A glutamate on one of the target's helices, facing a cluster of the binder's loop residues, is the most distinctive feature of this site. The target is a bacterial DUF503 domain-containing protein, and the binder is a nanobody, numbered sequentially along its chain. Every structure and binding outcome here comes from computation, with nothing measured in the laboratory.

Target sequence: MKSRTKIGLLRVYFHIDEAQSLKQKRQVMRSIKDRLSNQFNVAVAEIGSNDLWQAGELAVVTVANEHQFVDSMLQKINNFFEEELPIRVIEGRIEIF

Starting nanobody: QVQLVESGGGLVQAEGSLRLSCLVSGDNVTLNRPGWYRQAPGKQREFVARINSRDVKWYADSVRGRFTISKDNSKKTLYLQMGSLQPEDTAVYYCRLTEKSDYWGQGTQVTVSS

Predicted starting complex, target first:
Amino acid sequence: MKSRTKIGLLRVYFHIDEAQSLKQKRQVMRSIKDRLSNQFNVAVAEIGSNDLWQAGELAVVTVANEHQFVDSMLQKINNFFEEELPIRVIEGRIEIF
Amino acid sequence: QVQLVESGGGLVQAEGSLRLSCLVSGDNVTLNRPGWYRQAPGKQREFVARINSRDVKWYADSVRGRFTISKDNSKKTLYLQMGSLQPEDTAVYYCRLTEKSDYWGQGTQVTVSS
Repeated sequence: MKSRTKIGLLRVYFHIDEAQSLKQKRQVMRSIKDRLSNQFNVAVAEIGSNDLWQAGELAVVTVANEHQFVDSMLQKINNFFEEELPIRVIEGRIEIF
Repeated sequence: QVQLVESGGGLVQAEGSLRLSCLVSGDNVTLNRPGWYRQAPGKQREFVARINSRDVKWYADSVRGRFTISKDNSKKTLYLQMGSLQPEDTAVYYCRLTEKSDYWGQGTQVTVSS
């Protein structure tokens, strides 16, 4: 079998401890999505917690031609969430298909 | 100089529990983002869980809610508590440590019978 399409899905639930309003949350969420798209070849969408100002949920999707490349990219994105963004990660889930 | 040795695998009935351990040996080793992967026969090695130095945990969706990763820095040991085990969890489980180099253990077999 030749090279295959592998799709990675990362779902992240996190807190935005400094947010004091839905407006502030929306600003933080937009910044996070912009930074992810600028740093990585990914698509990003908000997937829940829309009514909660101190919580956010994001889906991040990427694609590559091998499972190990997708896994490596998702692990780097996890590092970015943990180290570079102004949020506190509560839970993250990884799927590759 | 870094060596990873998994233990705790075995045969268990469905809905049972197992606790895996991974002992990390070597000088100047820190447990930064250690994790577990698994490989079932005929399948690619897949991510199971990882934990960072701040105790932030990530899980494969298939094990979330059933498995818990933890570590003990003083013992240089990584753990995986596996609950509600199903036959689909049957695999060789590997611990992984990514520092300057990518280190893998030799693996421990987990077999879940129905």

That glutamate is target E82. Binder R33 in CDR1 and R50 in CDR2 form salt bridges with it, while the later part of CDR2 runs along the target strand spanning V89 to E95. Each variant is made from the running best and compared with it, beginning with the starting nanobody.

Is the R33I+Y59F variant predicted to bind better than the running best, worse, or the same?

Prediction: Much worse. Binder R33 had hydrogen-bonded to target N79 and paired with E82 and E83, which isoleucine cannot do. Binder Y59, in CDR2, had made backbone hydrogen bonds to target G92 and I94. No reliable complex emerges, and the two changes cannot be judged separately.

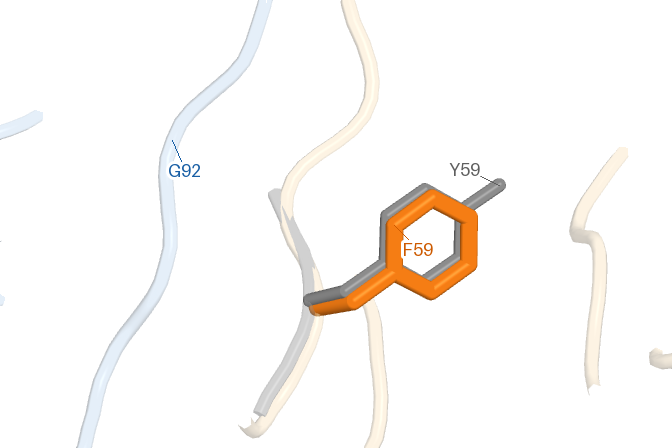
Y59F near target G92, with the old side chain gray, the new one orange and target residues blue. Throughout, dashed lines are the polar contacts of just the one model drawn; some don't hold up in repeat predictions, and the text doesn't count them.

How does predicted binding shift, if at all, with R33H?

Prediction: It shifts sharply downward. The model cannot place this binder with confidence. Histidine is shorter than arginine and mostly uncharged, so it may be unable to hold target N79, E82 and E83.

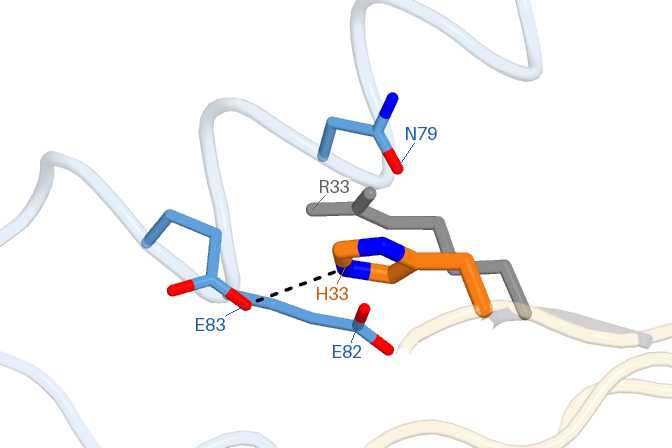
R33H beside target N79, E82 and E83.

Is R50P worth synthesizing if the goal is tighter binding?

Prediction: No, it probably binds far worse. Binder R50 had hydrogen-bonded to target Q75 and N79 besides pairing with E82. Proline offers none of this chemistry and may distort the backbone, and the binding arrangement becomes uncertain.

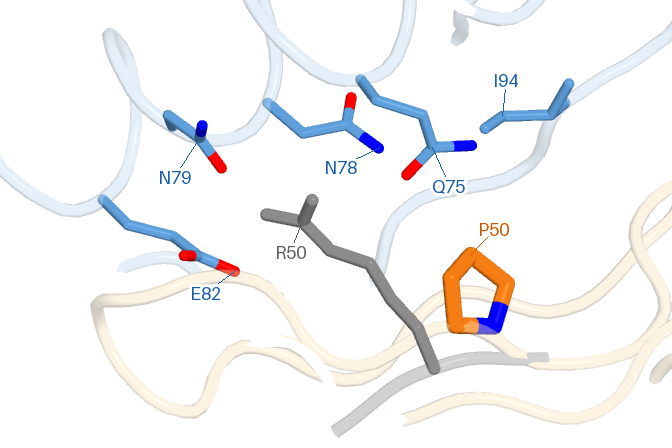
R50P laid onto the earlier design's pose, near target Q75, N79 and E82.

True or false: Y59L is expected to favor binding.

Prediction: True. Leucine keeps the backbone hydrogen bonds to target G92 and I94. Such bonds need no particular side chain, and the contacts do not explain the gain. Y59L is carried forward.

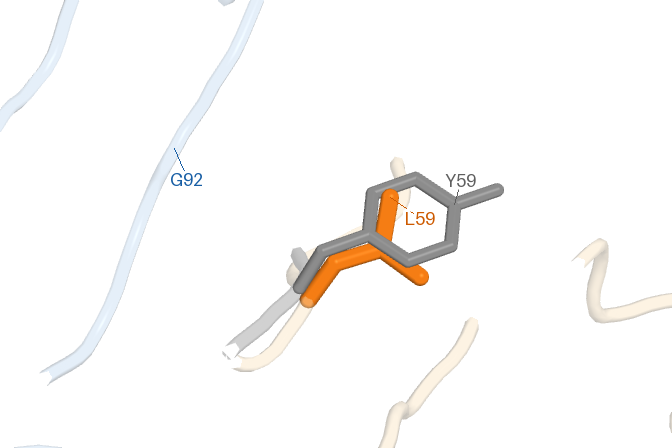
Y59L beside target G92.

Summarize the predicted binding consequence of V56G.

Prediction: Enhanced binding. Valine at this CDR2 position had rested against target E82 and V89, whereas glycine only grazes V89 and I90. Neighboring binder K57 gains a backbone hydrogen bond to target I90, although binder R96 loses its salt bridge to target D71. Removing bulk may let the loop settle against the strand. V56G joins Y59L in the running best.

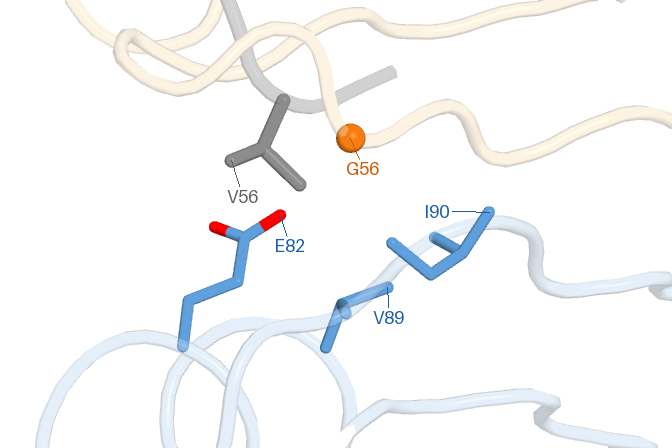
V56G near target E82, V89 and I90.

Choose one label for the modelled effect of G56F: beneficial, detrimental, or neutral.

Prediction: Detrimental. The ring lies against target E82, R88 and V89, but the backbone bond between binder K57 and target I90 disappears. The added contact seems to come at the cost of close strand pairing.

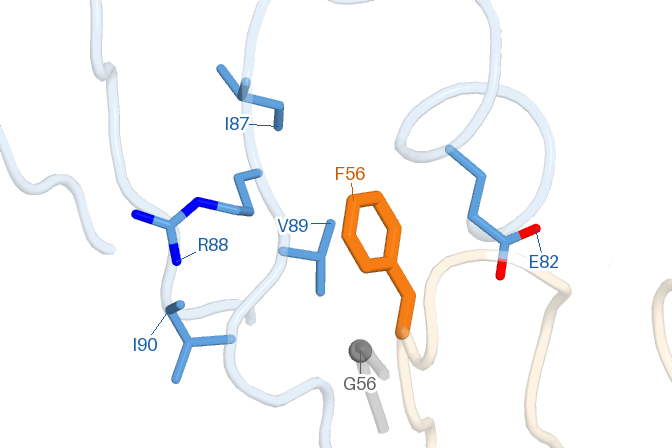
G56F among target E82, R88, V89 and I90.

Is D55G+L59Y predicted to bind better, worse, or the same?

Prediction: Much worse. Binder D55, in CDR2, had only brushed target I90, and glycine makes no lasting contact. Tyrosine keeps leucine's contacts, but binder R50 loses its salt bridge to target E82. Undoing the earlier change at 59 may contribute, though the pair leaves the cause open.

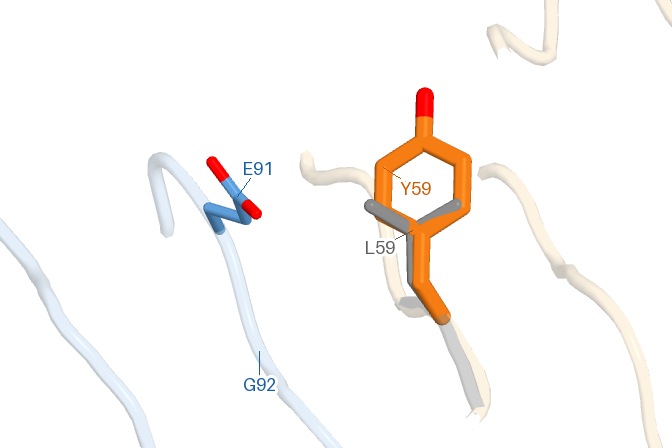
L59Y beside target E91 and G92.

How does computed binding shift, if at all, with G56S+W58L?

Prediction: It shifts upward. Serine hydrogen-bonds to target E82 and the backbone of V89, which glycine had only grazed. Binder W58, in CDR2, had bonded to E82 and reached between helix and strand to target L10, V12 and F81. Leucine covers a smaller patch at N78, G92 and I94. Neither change can be credited alone from this variant, and both are carried forward.

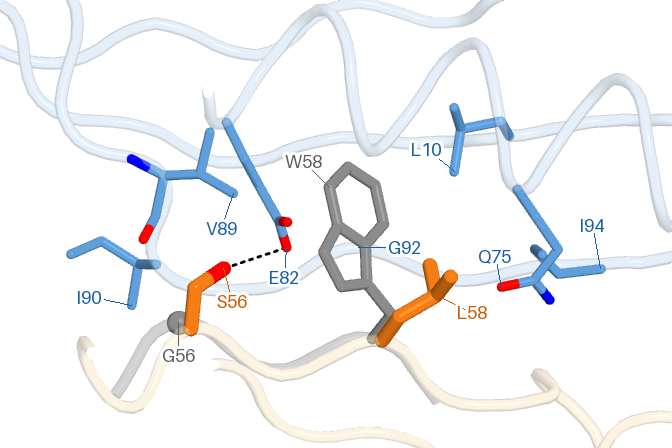
G56S+W58L near target L10, E82, V89, G92 and I94.

Is L58W worth synthesizing in pursuit of tighter binding?

Prediction: No, it probably binds far worse. Tryptophan regains its broad contacts, including target L10, V12 and F81, and its hydrogen bond to E82. This isolates position 58: with serine at 56, leucine is strongly favored despite touching less. The contacts do not show why, though the large ring may crowd the site.

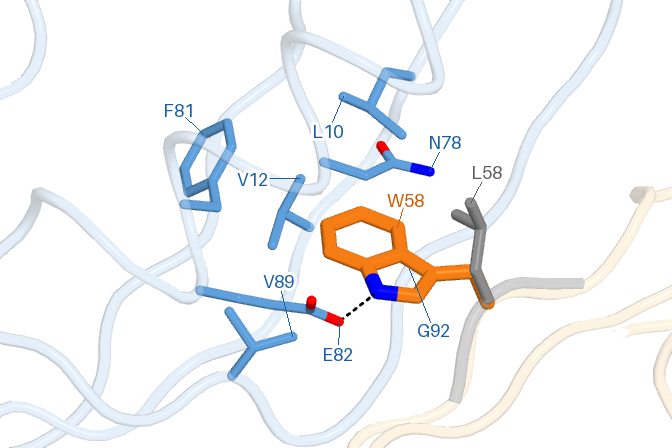
L58W among target L10, V12, F81, E82 and V89.

True or false: R33D is expected to favor binding.

Prediction: False; it would disfavor binding. Aspartate keeps none of arginine's contacts with target N79, E82 and E83, plausibly because it is short and shares the glutamates' charge. Binder R54 takes up a salt bridge to E82, but binder R50 loses its own.

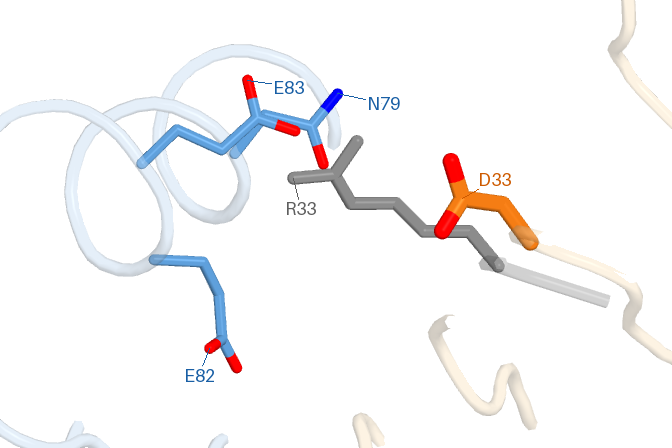
R33D near target N79, E82 and E83.

Summarize the predicted binding consequence of N52H+R54Y.

Prediction: Reduced binding. Both original CDR2 residues had hydrogen-bonded to target E82, R54 to its backbone. Histidine still touches E82 but bonds to E83 instead, and tyrosine makes only glancing contact. Binder R33 and R50 also lose their salt bridges to E82, suggesting that the pair unsettles the whole network.

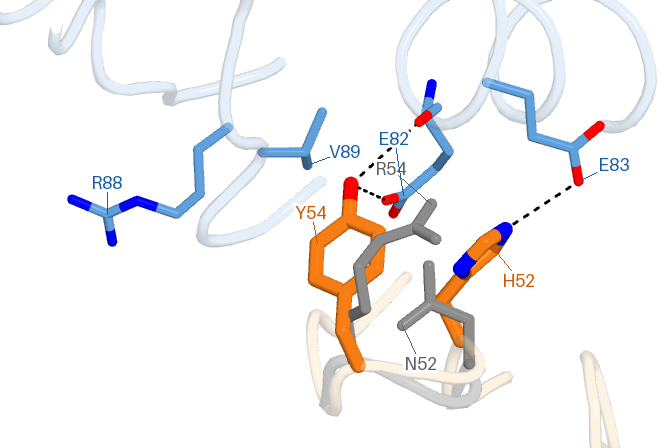
N52H+R54Y near target E82, E83, R88 and V89.

Which label fits the modelled effect of L59I: beneficial, detrimental, or neutral?

Prediction: Neutral. Like leucine, isoleucine leans on target E91 and keeps the backbone bonds to G92 and I94. The two similarly sized side chains appear interchangeable, and L59 stays.

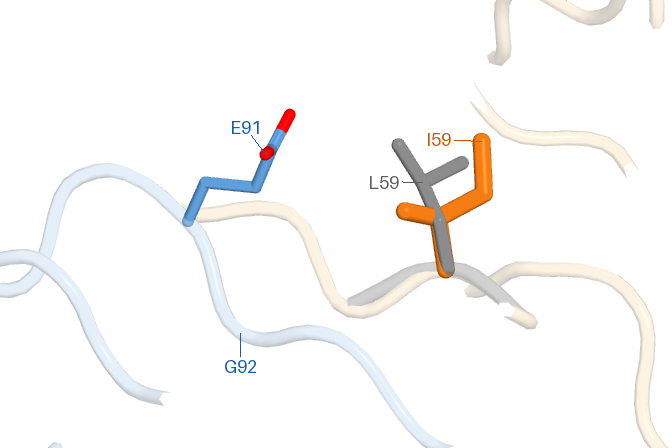
L59I beside target E91 and G92.

Is S56D predicted to bind better, worse, or the same?

Prediction: Much worse. Serine had bonded to target E82 and the V89 backbone, and with aspartate no dependable complex is found. A negative charge so close to a glutamate and a backbone carbonyl is probably repelled.

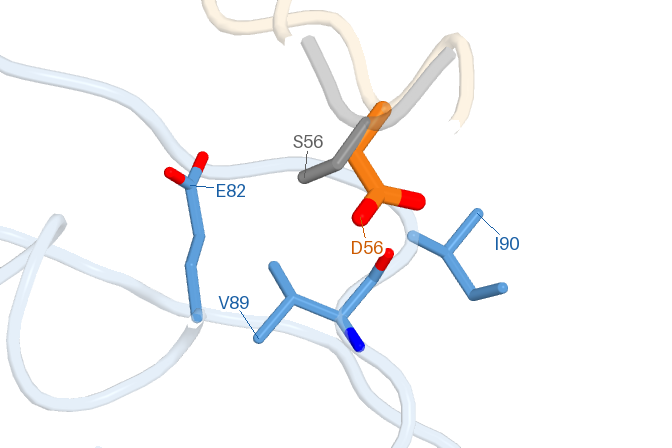
S56D laid onto the earlier design's pose, near target E82, V89 and I90.

How does predicted binding shift, if at all, with R33Y?

Prediction: It doesn't shift appreciably. Tyrosine gives up arginine's salt bridges but still lies against target N79 and E83, and hydrogen-bonds to E83. Bonds around E82 also rearrange, with binder R50 losing its salt bridge. Reach and hydrogen bonding at 33 may therefore substitute for positive charge. R33 stays.

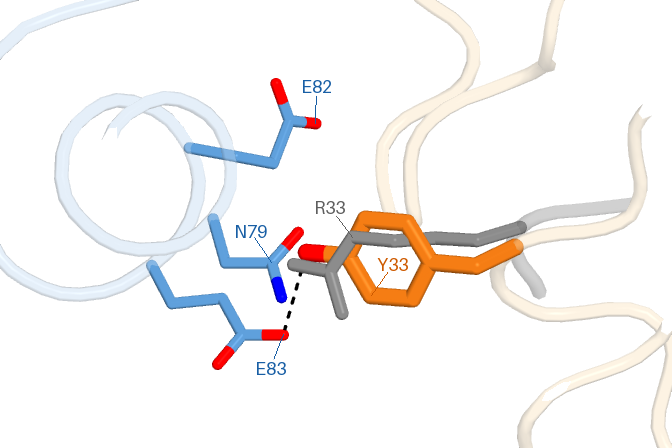
R33Y beside target N79, E82 and E83.

Is R50N+L58I worth synthesizing for tighter binding?

Prediction: No, it probably binds far worse. The model finds no convincing fit. Asparagine lacks the length and charge with which arginine engaged target Q75, N79 and E82, while isoleucine reshapes the side chain facing N78, G92 and I94. Either change could be responsible.

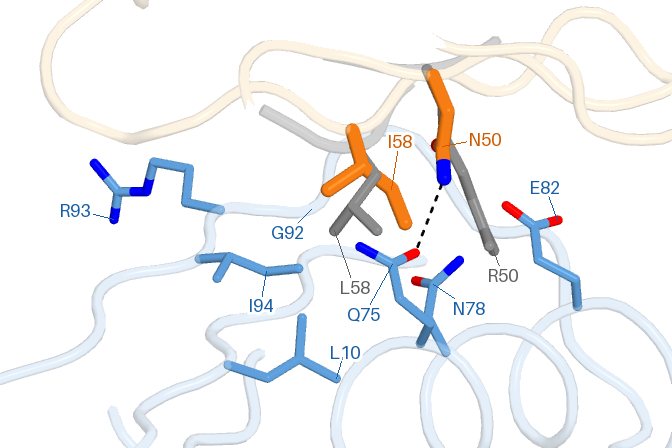
R50N+L58I near target Q75, N78, E82, G92 and I94.

True or false: R50M is expected to favor binding.

Prediction: False; it would disfavor binding. Methionine merely skims target N78, replacing none of arginine's polar bonds. Binder R33 turns to target Q75 and N78 and gives up its salt bridges to E82 and E83. Length alone appears insufficient at 50.

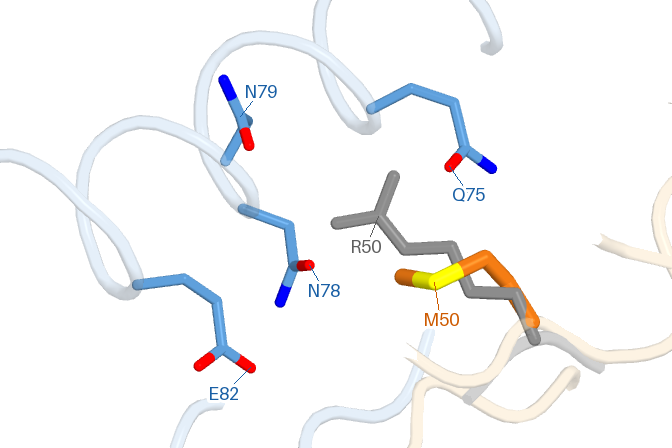
R50M near target Q75, N78, N79 and E82.

Summarize the computed binding consequence of D55L.

Prediction: Essentially unaltered binding. Aspartate had scarcely reached target I90, and leucine makes no steady contact, so this side chain seems to contribute little. D55 stays.

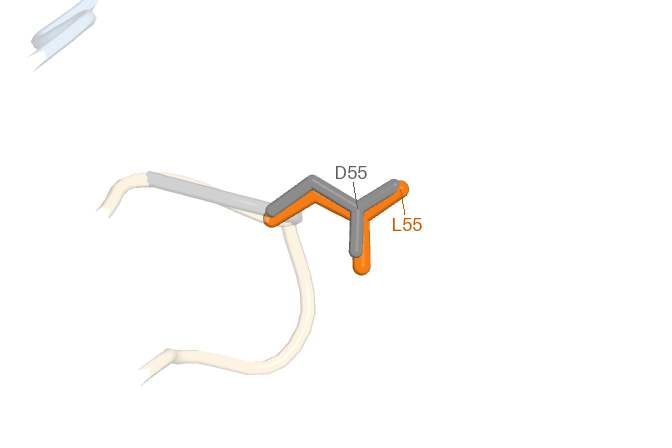
D55L, with no target residue close enough to be drawn.

Choose a label for the modelled effect of L58Y+L59N: beneficial, detrimental, or neutral.

Prediction: Strongly detrimental. The leucines had met target N78, E91, G92 and I94, and the variant cannot be positioned reliably. A ring at 58 may be too bulky, but the polar replacement at 59 could also matter.

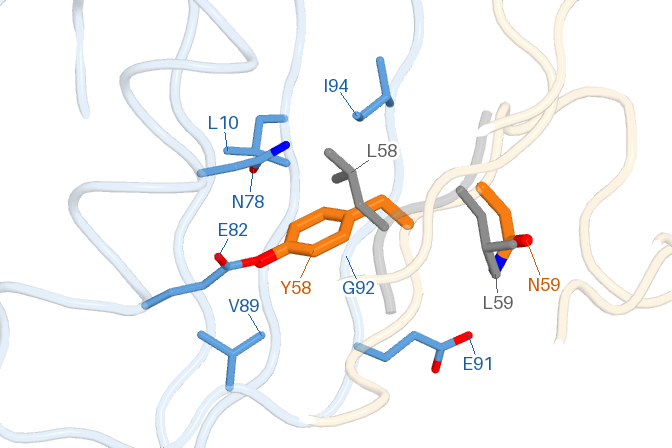
L58Y+L59N near target N78, E82, E91, G92 and I94.

Is L58R predicted to bind better, worse, or the same?

Prediction: Much worse. No trustworthy arrangement is found. Leucine had nestled against target N78, G92 and I94, and a long, charged side chain probably suits this largely nonpolar spot poorly, even with glutamates nearby.

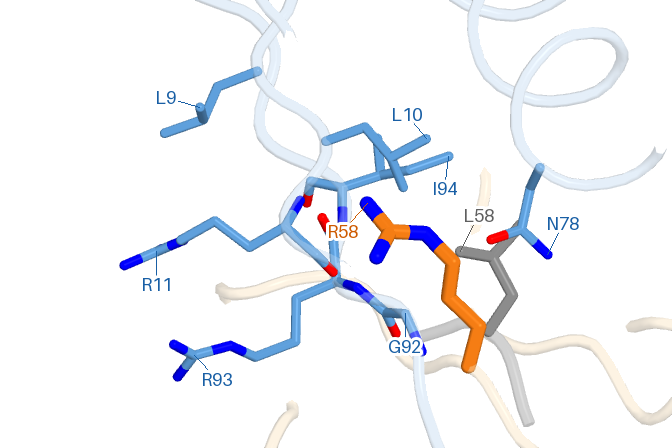
L58R laid onto the earlier design's pose, near target L10, N78, G92 and I94.

The best design overall is V56S+W58L+Y59L, with a confidently modelled interface and predicted binding far better than the start.

Final nanobody: QVQLVESGGGLVQAEGSLRLSCLVSGDNVTLNRPGWYRQAPGKQREFVARINSRDSKLLADSVRGRFTISKDNSKKTLYLQMGSLQPEDTAVYYCRLTEKSDYWGQGTQVTVSS

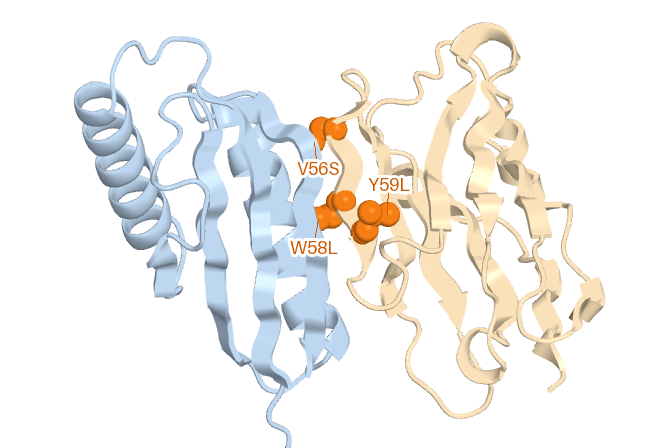
The final complex, with the target pale blue, the binder pale orange and the side chains that differ from the start as orange spheres.

The predictions favor a binder that surrounds target E82 with hydrogen-bond donors and pairs its CDR2 backbone with target I90, G92 and I94. They favor arginine at binder 50 and a long donor, arginine or tyrosine, at 33, with N52 and R54 retained. Position 56 suits a small, uncharged residue, serine when paired with leucine at 58, and 59 suits leucine or isoleucine. Framework contacts, including binder Y37 with target D71, F47 with Q75 and I94, and D61 with R11 and R93, persist but go untested. The predictions argue against aspartate at 33 or 56, histidine at 33, a bulky ring at 56, tryptophan or arginine at 58 alongside S56, and giving up R50.